Fitting a helical minibinder to a cupredoxin-like domain

A methionine sits in a surface loop of our target, an EfeO-type cupredoxin-like domain-containing protein from the Terrabacteria group. With a second methionine and a phenylalanine, it forms a greasy patch that a 94-residue minibinder meets with two helices. All the structures and outcomes here are computed predictions, and none has been measured in an experiment.

The target sequence is: MNKVEITVDGGYKPSEVKVKVGEPVKLVFNRISDKGCLDQLNIPALNVKQQDLPLNEPQEFELDTSKAGEVDFACGMNMFKGKVVIE

The starting binder is: DKDYEAKKEYNEFVYKFFKNMDMLSYKIKTENKKLKKFYFKKMKNIIESMVLTYKESQKKAPSKKIKRFAYRLYLKAHRMGMKEFKKQKKIAYA

Structure prediction before any mutation:
Amino acid sequence: MNKVEITVDGGYKPSEVKVKVGEPVKLVFNRISDKGCLDQLNIPALNVKQQDLPLNEPQEFELDTSKAGEVDFACGMNMFKGKVVIE
Amino acid sequence: DKDYEAKKEYNEFVYKFFKNMDMLSYKIKTENKKLKKFYFKKMKNIIESMVLTYKESQKKAPSKKIKRFAYRLYLKAHRMGMKEFKKQKKIAYA
Repeated sequence: MNKVEITVDGGYKPSEVKVKVGEPVKLVFNRISDKGCLDQLNIPALNVKQQDLPLNEPQEFELDTSKAGEVDFACGMNMFKGKVVIE
Repeated sequence: DKDYEAKKEYNEFVYKFFKNMDMLSYKIKTENKKLKKFYFKKMKNIIESMVLTYKESQKKAPSKKIKRFAYRLYLKAHRMGMKEFKKQKKIAYA
């Protein structure tokens, strides 16, 4: 299981991640500051809607990497955006 | 091209900003006291997000032309957002 860490600190760091098709991936969002509208997360493909990201409490999400494609994620207000590219 | 994609990204962000400001303004006017304060805090948060995104655009813009575009775009949006924010503060804490 490959863990991909995304630091949430006034933005997503990194905001774009590339992973290999067929390799299991777990996204880890670690919110380390109270800057901006980044207190909630949307991942439409995973039916994650406005899920809270508590400060310094990493939230984990398993990805289905069986097919090539892109998995979009965004803050609760859909202003900050990022993606995972499966290729 | 990179300039086109950056302009699209910045325009989409500002579009979302104003949509959210409009929705939040409506909620602040129409919801009960507890929810008015909640939505006003959300309004404060998206204005801060605008400032953060503007700063990032100045670091990552693909050209000086796009830096100027982002500056003008975000400056106008911020001025309009702050005007609405001040109005809604009075309503939320009236």

Each round mutates the binder and compares the result with the parent, the best design so far.

What does S49D do to a serine on the binder's second helix that hydrogen-bonds to the backbone of target C37 and rests against F80? The variant ranks far lower, and it cannot be placed reliably on the target. Aspartate probably brings too much bulk and charge so close to the target's backbone.

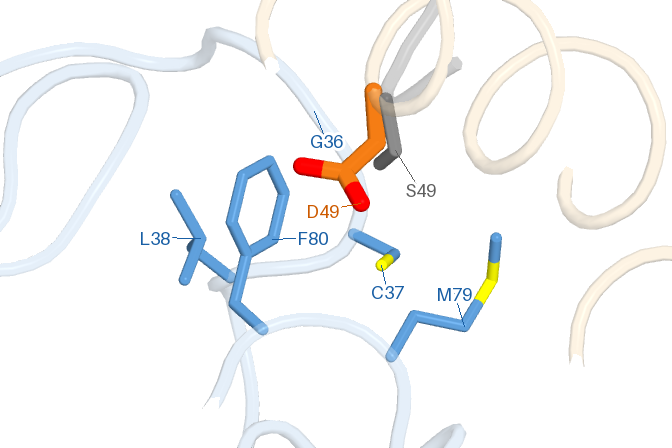
S49D is laid onto the parent's pose, with the old side chain gray, the new one orange and target residues, including C37 and F80, blue. Only one of the repeated predictions is pictured each time, with dashes for its possible hydrogen bonds; some don't hold up in repeat predictions, and the text doesn't count them.

How does the uncharged S49N fare in the same spot by target C37 and F80? Predicted affinity decreases sharply, and no dependable binding mode emerges. Asparagine is neutral and can form hydrogen bonds, so size looks like the shared problem.

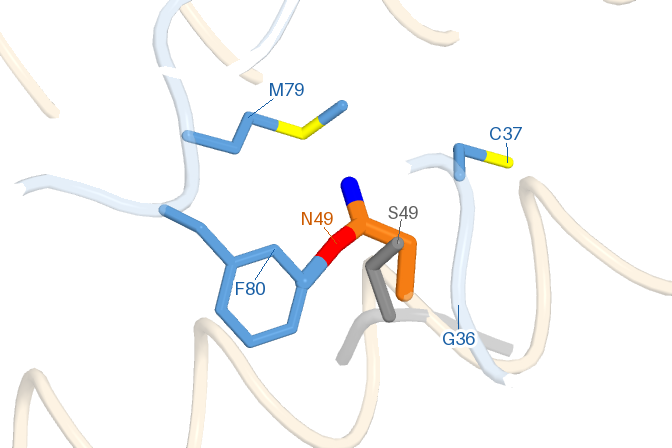
S49N is shown with target G36, C37, M79 and F80.

What about K42W with L52Q, replacing a lysine that forms a salt bridge with target D39 and a leucine that touches target G10 and K35? The pair ranks much lower, with an uncertain placement. Losing the charge pair or making the leucine's position polar could each be responsible.

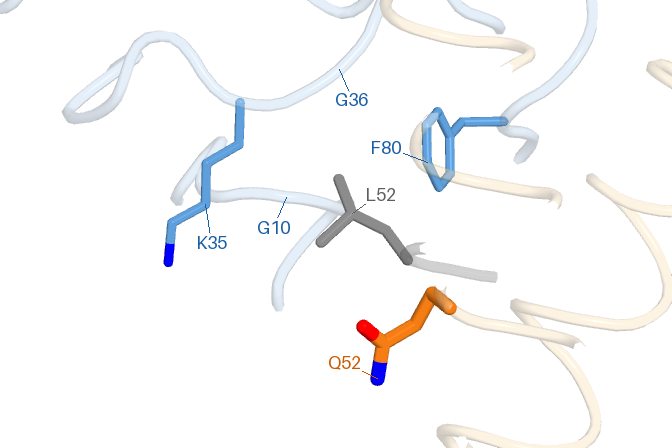
L52Q is overlaid on the parent's pose near target G10, K35 and F80.

Can L52V take over the leucine's contacts with target G10 and K35? The modelled interaction gets weaker. Valine keeps G10 but misses K35, while binder N45 loses target C37 and binder E48 loses its packing and hydrogen bond to target G36. The shorter side chain seems to loosen this whole stretch of helix.

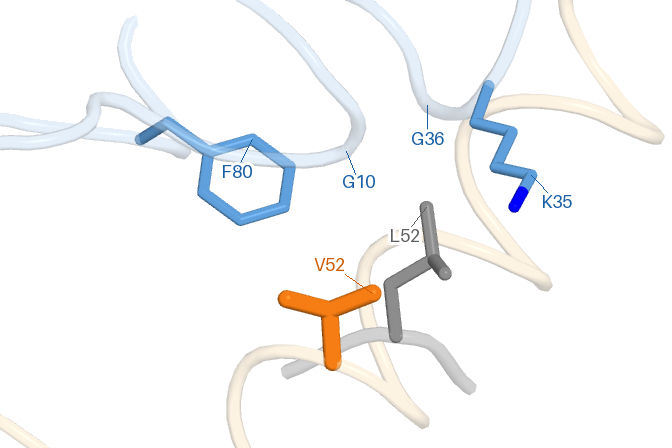
L52V appears beside target G10, K35, G36 and F80.

What happens when S49E puts a longer, more flexible acid where serine meets target C37 and F80? Predicted affinity is far lower, and the complex has no convincing arrangement. As with aspartate and asparagine, the likely cause is a lack of room.

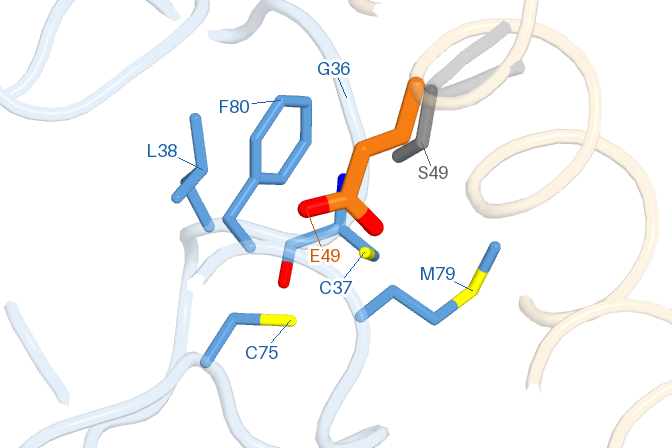
S49E is superimposed on the parent's pose among target C37, C75, M79 and F80.

How does the binder respond to L52A, which trims the leucine against target G10 and K35 to a methyl group? It ranks far lower and no longer docks with any certainty. Together with the milder loss for valine, this suggests that position 52 needs enough hydrophobic bulk to reach the target.

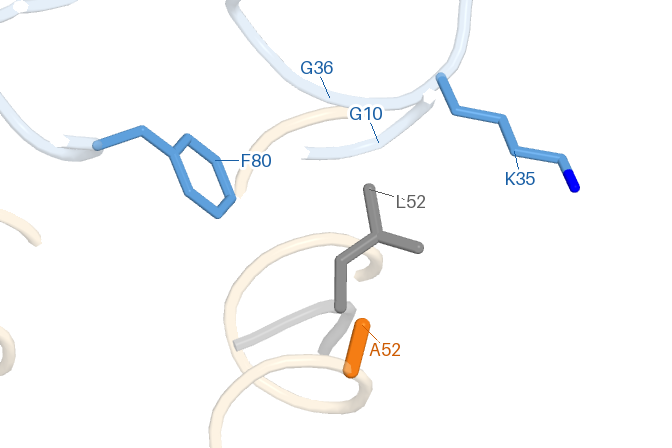
L52A is drawn with target G10, K35, G36 and F80.

What comes of pairing F13T, on the first helix against target M79, with E48H, where glutamate lies along target K35 and G36 and hydrogen-bonds to the G36 backbone? The modelled interaction gets much weaker, leaving the binder's position in doubt. Both helices may lose a foothold, but the two effects cannot be separated.

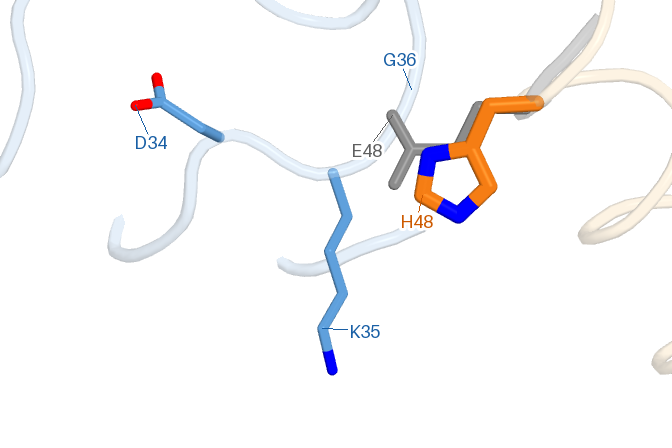
E48H is shown next to target D34, K35 and G36.

And if E48Y alone replaces that glutamate at target K35 and G36? Predicted affinity decreases. Tyrosine still leans on K35, but it neither packs against G36 nor bonds to its backbone. A carboxylate is a good partner for a backbone amide, and the ring probably cannot copy that geometry.

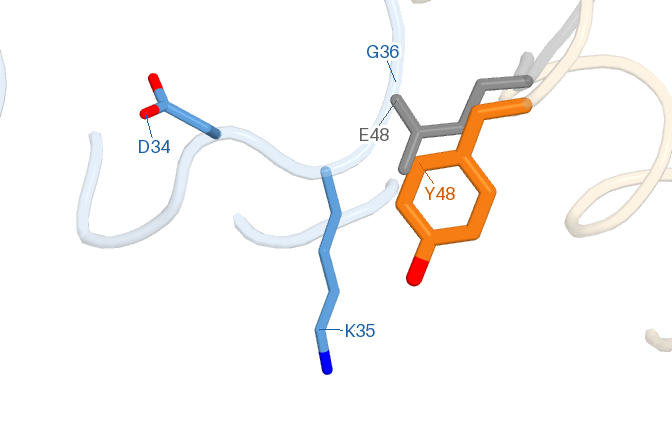
E48Y is pictured with target D34, K35 and G36.

Where does the design land when S49D, at target C37 and F80, is joined by I46L, which replaces an isoleucine touching target C37, M77 and M79? It ranks far lower, with no trustworthy pose. S49D did the same alone, so this says little about the leucine.

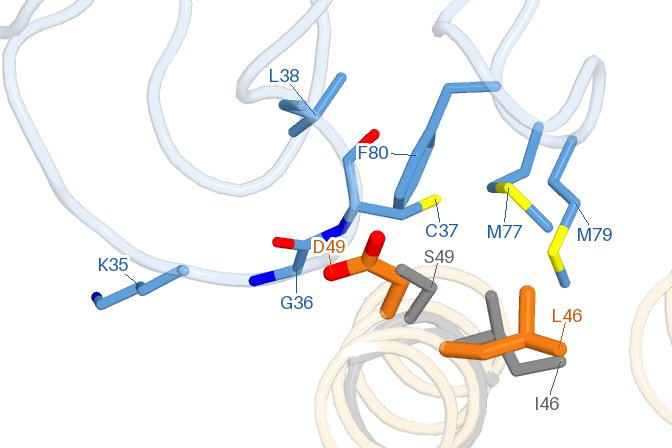
S49D and I46L are laid onto the parent's pose by target C37, M77, M79 and F80.

What does I46L do by itself at that contact with target C37, M77 and M79? Predicted affinity increases, and this variant becomes the parent. Leucine keeps both methionines and lets go of C37. Binder K41 gains a salt bridge to target D34, while binder N45 and E48 stop packing on target C37 and G36, respectively. Leucine branches farther from the backbone, which may suit both the helix and the methionines. The previous round's loss evidently came from the aspartate.

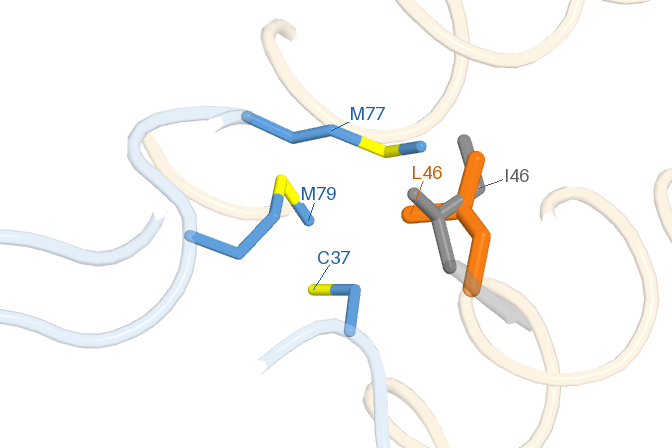
I46L is shown with target C37, M77 and M79.

How about T53L, at a second-helix threonine that only grazes target F80? The modelled interaction gets stronger, so T53L joins I46L in the parent. The leucine packs against both M79 and F80 of the target, apparently covering hydrophobic surface that the small, polar threonine left open.

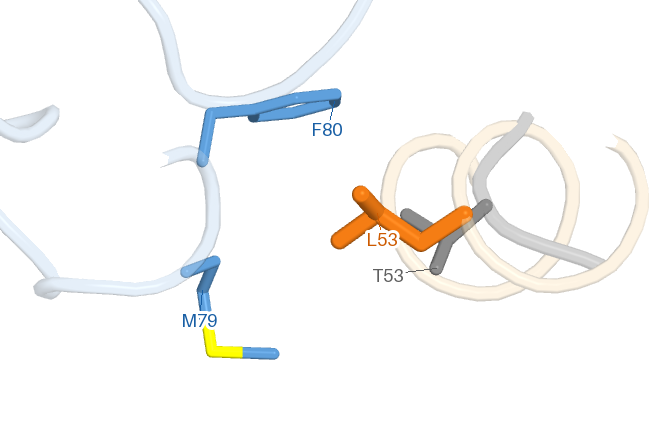
T53L is drawn beside target M79 and F80.

What follows from L24V with L46M, changing a first-helix leucine on target M77 and the leucine spanning target M77 and M79? Predicted affinity is much lower. Valine hardly reaches M77, and the new methionine keeps M77 but trades M79 for target C37, which binder N45 also touches again. Poorer coverage of the target's methionines is a plausible cause, though neither mutation is tested alone.

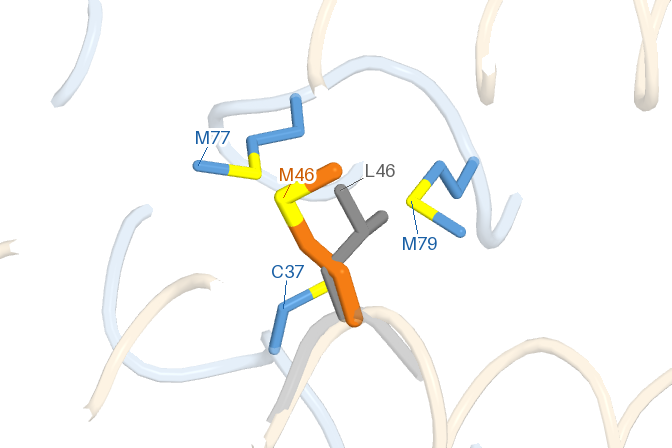
L46M appears with target C37, M77 and M79.

Does it matter if N45K puts a positive charge where asparagine rests on target G36? The ranking stays about the same, and the parent is retained. Lysine keeps G36 and adds a salt bridge and a backbone hydrogen bond with target D34. Binder K16, E48 and L52 also gain packing, but binder K41 loses its own bridge to D34 and binder L24 leaves target M77. The gains and losses seem to cancel.

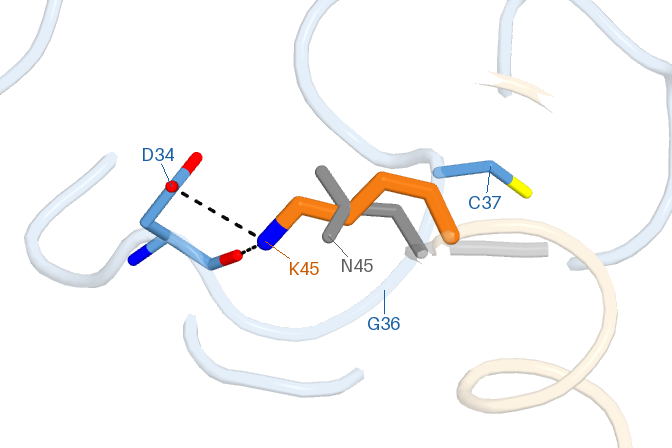
N45K is shown near target D34, G36 and C37.

What is the effect of F13L with K16N, where phenylalanine lies on target M79 and lysine bonds to the backbone of target N78, close to target K81? The variant ranks higher, and both mutations pass into the parent. Leucine still touches M79, asparagine keeps the hydrogen bond, and binder E12 gains a salt bridge to K81. Removing the repulsion between the lysines is a reasonable explanation, although either mutation could contribute.

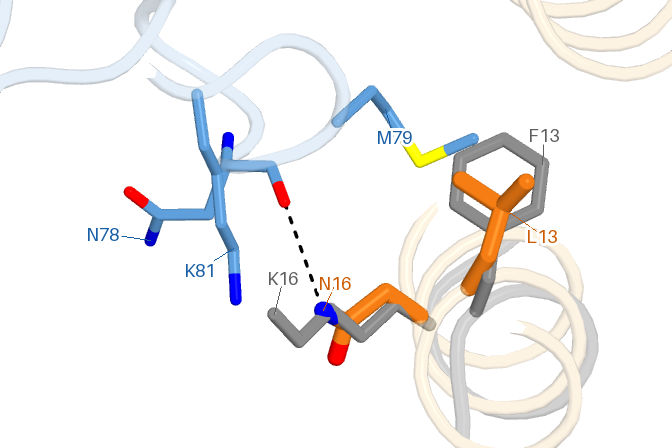
K16N and F13L are pictured with target N78, M79 and K81.

How does the binder take L46V, at the leucine on target M77 and M79, together with S49M, at the serine by target C37 and F80? Predicted affinity decreases steeply. Valine retains both methionines, and the new methionine spreads over target G36, C37, M79 and F80 but lacks serine's hydrogen bond. Binder L13 loses target M79, and binder E48 loses target K35 and its bond to G36. Bulk at position 49 probably pries the surfaces apart, though valine may share the blame.

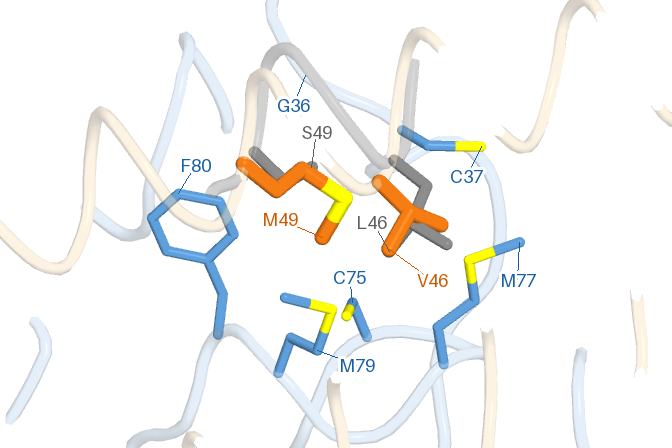
S49M and L46V are drawn among target G36, C37, M77, M79 and F80.

What does N20I make of a first-helix asparagine that touches target M77 and hydrogen-bonds to its backbone? The modelled interaction gets weaker, so the parent stays. Isoleucine contacts target M77 and M79 but cannot make that bond. Binder N16 picks up the M77 backbone and M79, and binder K60 bonds to target S15, while binder E12 and L24 lose target K81 and M77, respectively. Asparagine may hold the helix in a way that extra hydrophobic contact cannot replace.

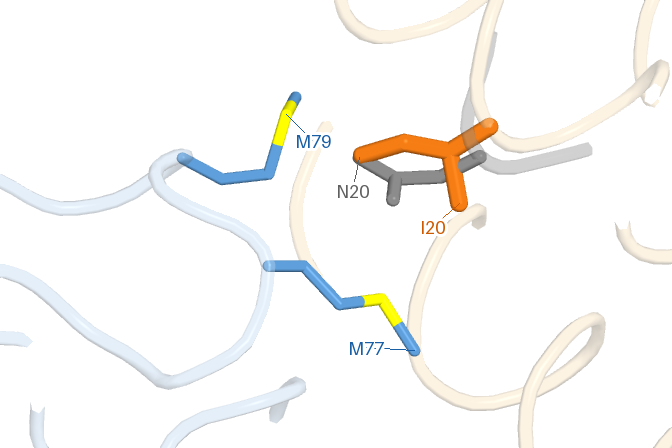
N20I is shown beside target M77 and M79.

The best design in the series carries F13L, K16N, I46L and T53L. It ranks far higher than the start, and its interface is predicted with confidence.

Its sequence is: DKDYEAKKEYNELVYNFFKNMDMLSYKIKTENKKLKKFYFKKMKNLIESMVLLYKESQKKAPSKKIKRFAYRLYLKAHRMGMKEFKKQKKIAYA

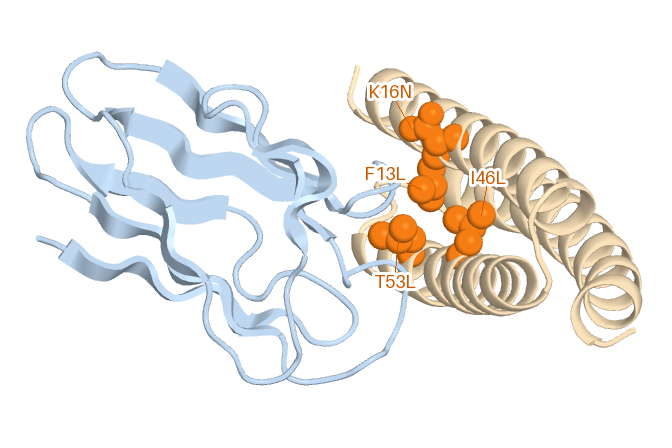
The final complex has the target in pale blue and the binder in pale orange, with side chains that differ from the start as orange spheres.

For this target, the predictions favor a hydrophobic cover over its M77, M79 and F80. Leucines at binder positions 46 and 53 have the clearest support, with L13, F17 and L24 completing the cover. Binder position 52 does best with a full-length leucine reaching target G10.

Around that patch, they favor side chains that hydrogen-bond to the target's loop backbones: binder N20 to M77, E48 to G36 and, above all, the small S49 to C37. At the rim, binder E12, K41 and K42 pair with target K81, D34 and D39, and a neutral N16 holds the backbone of target N78 without placing a positive charge beside K81. The things to avoid are larger side chains at 49, shorter ones at 52, and giving up a backbone hydrogen bond at 20 or 48 for a greasier residue.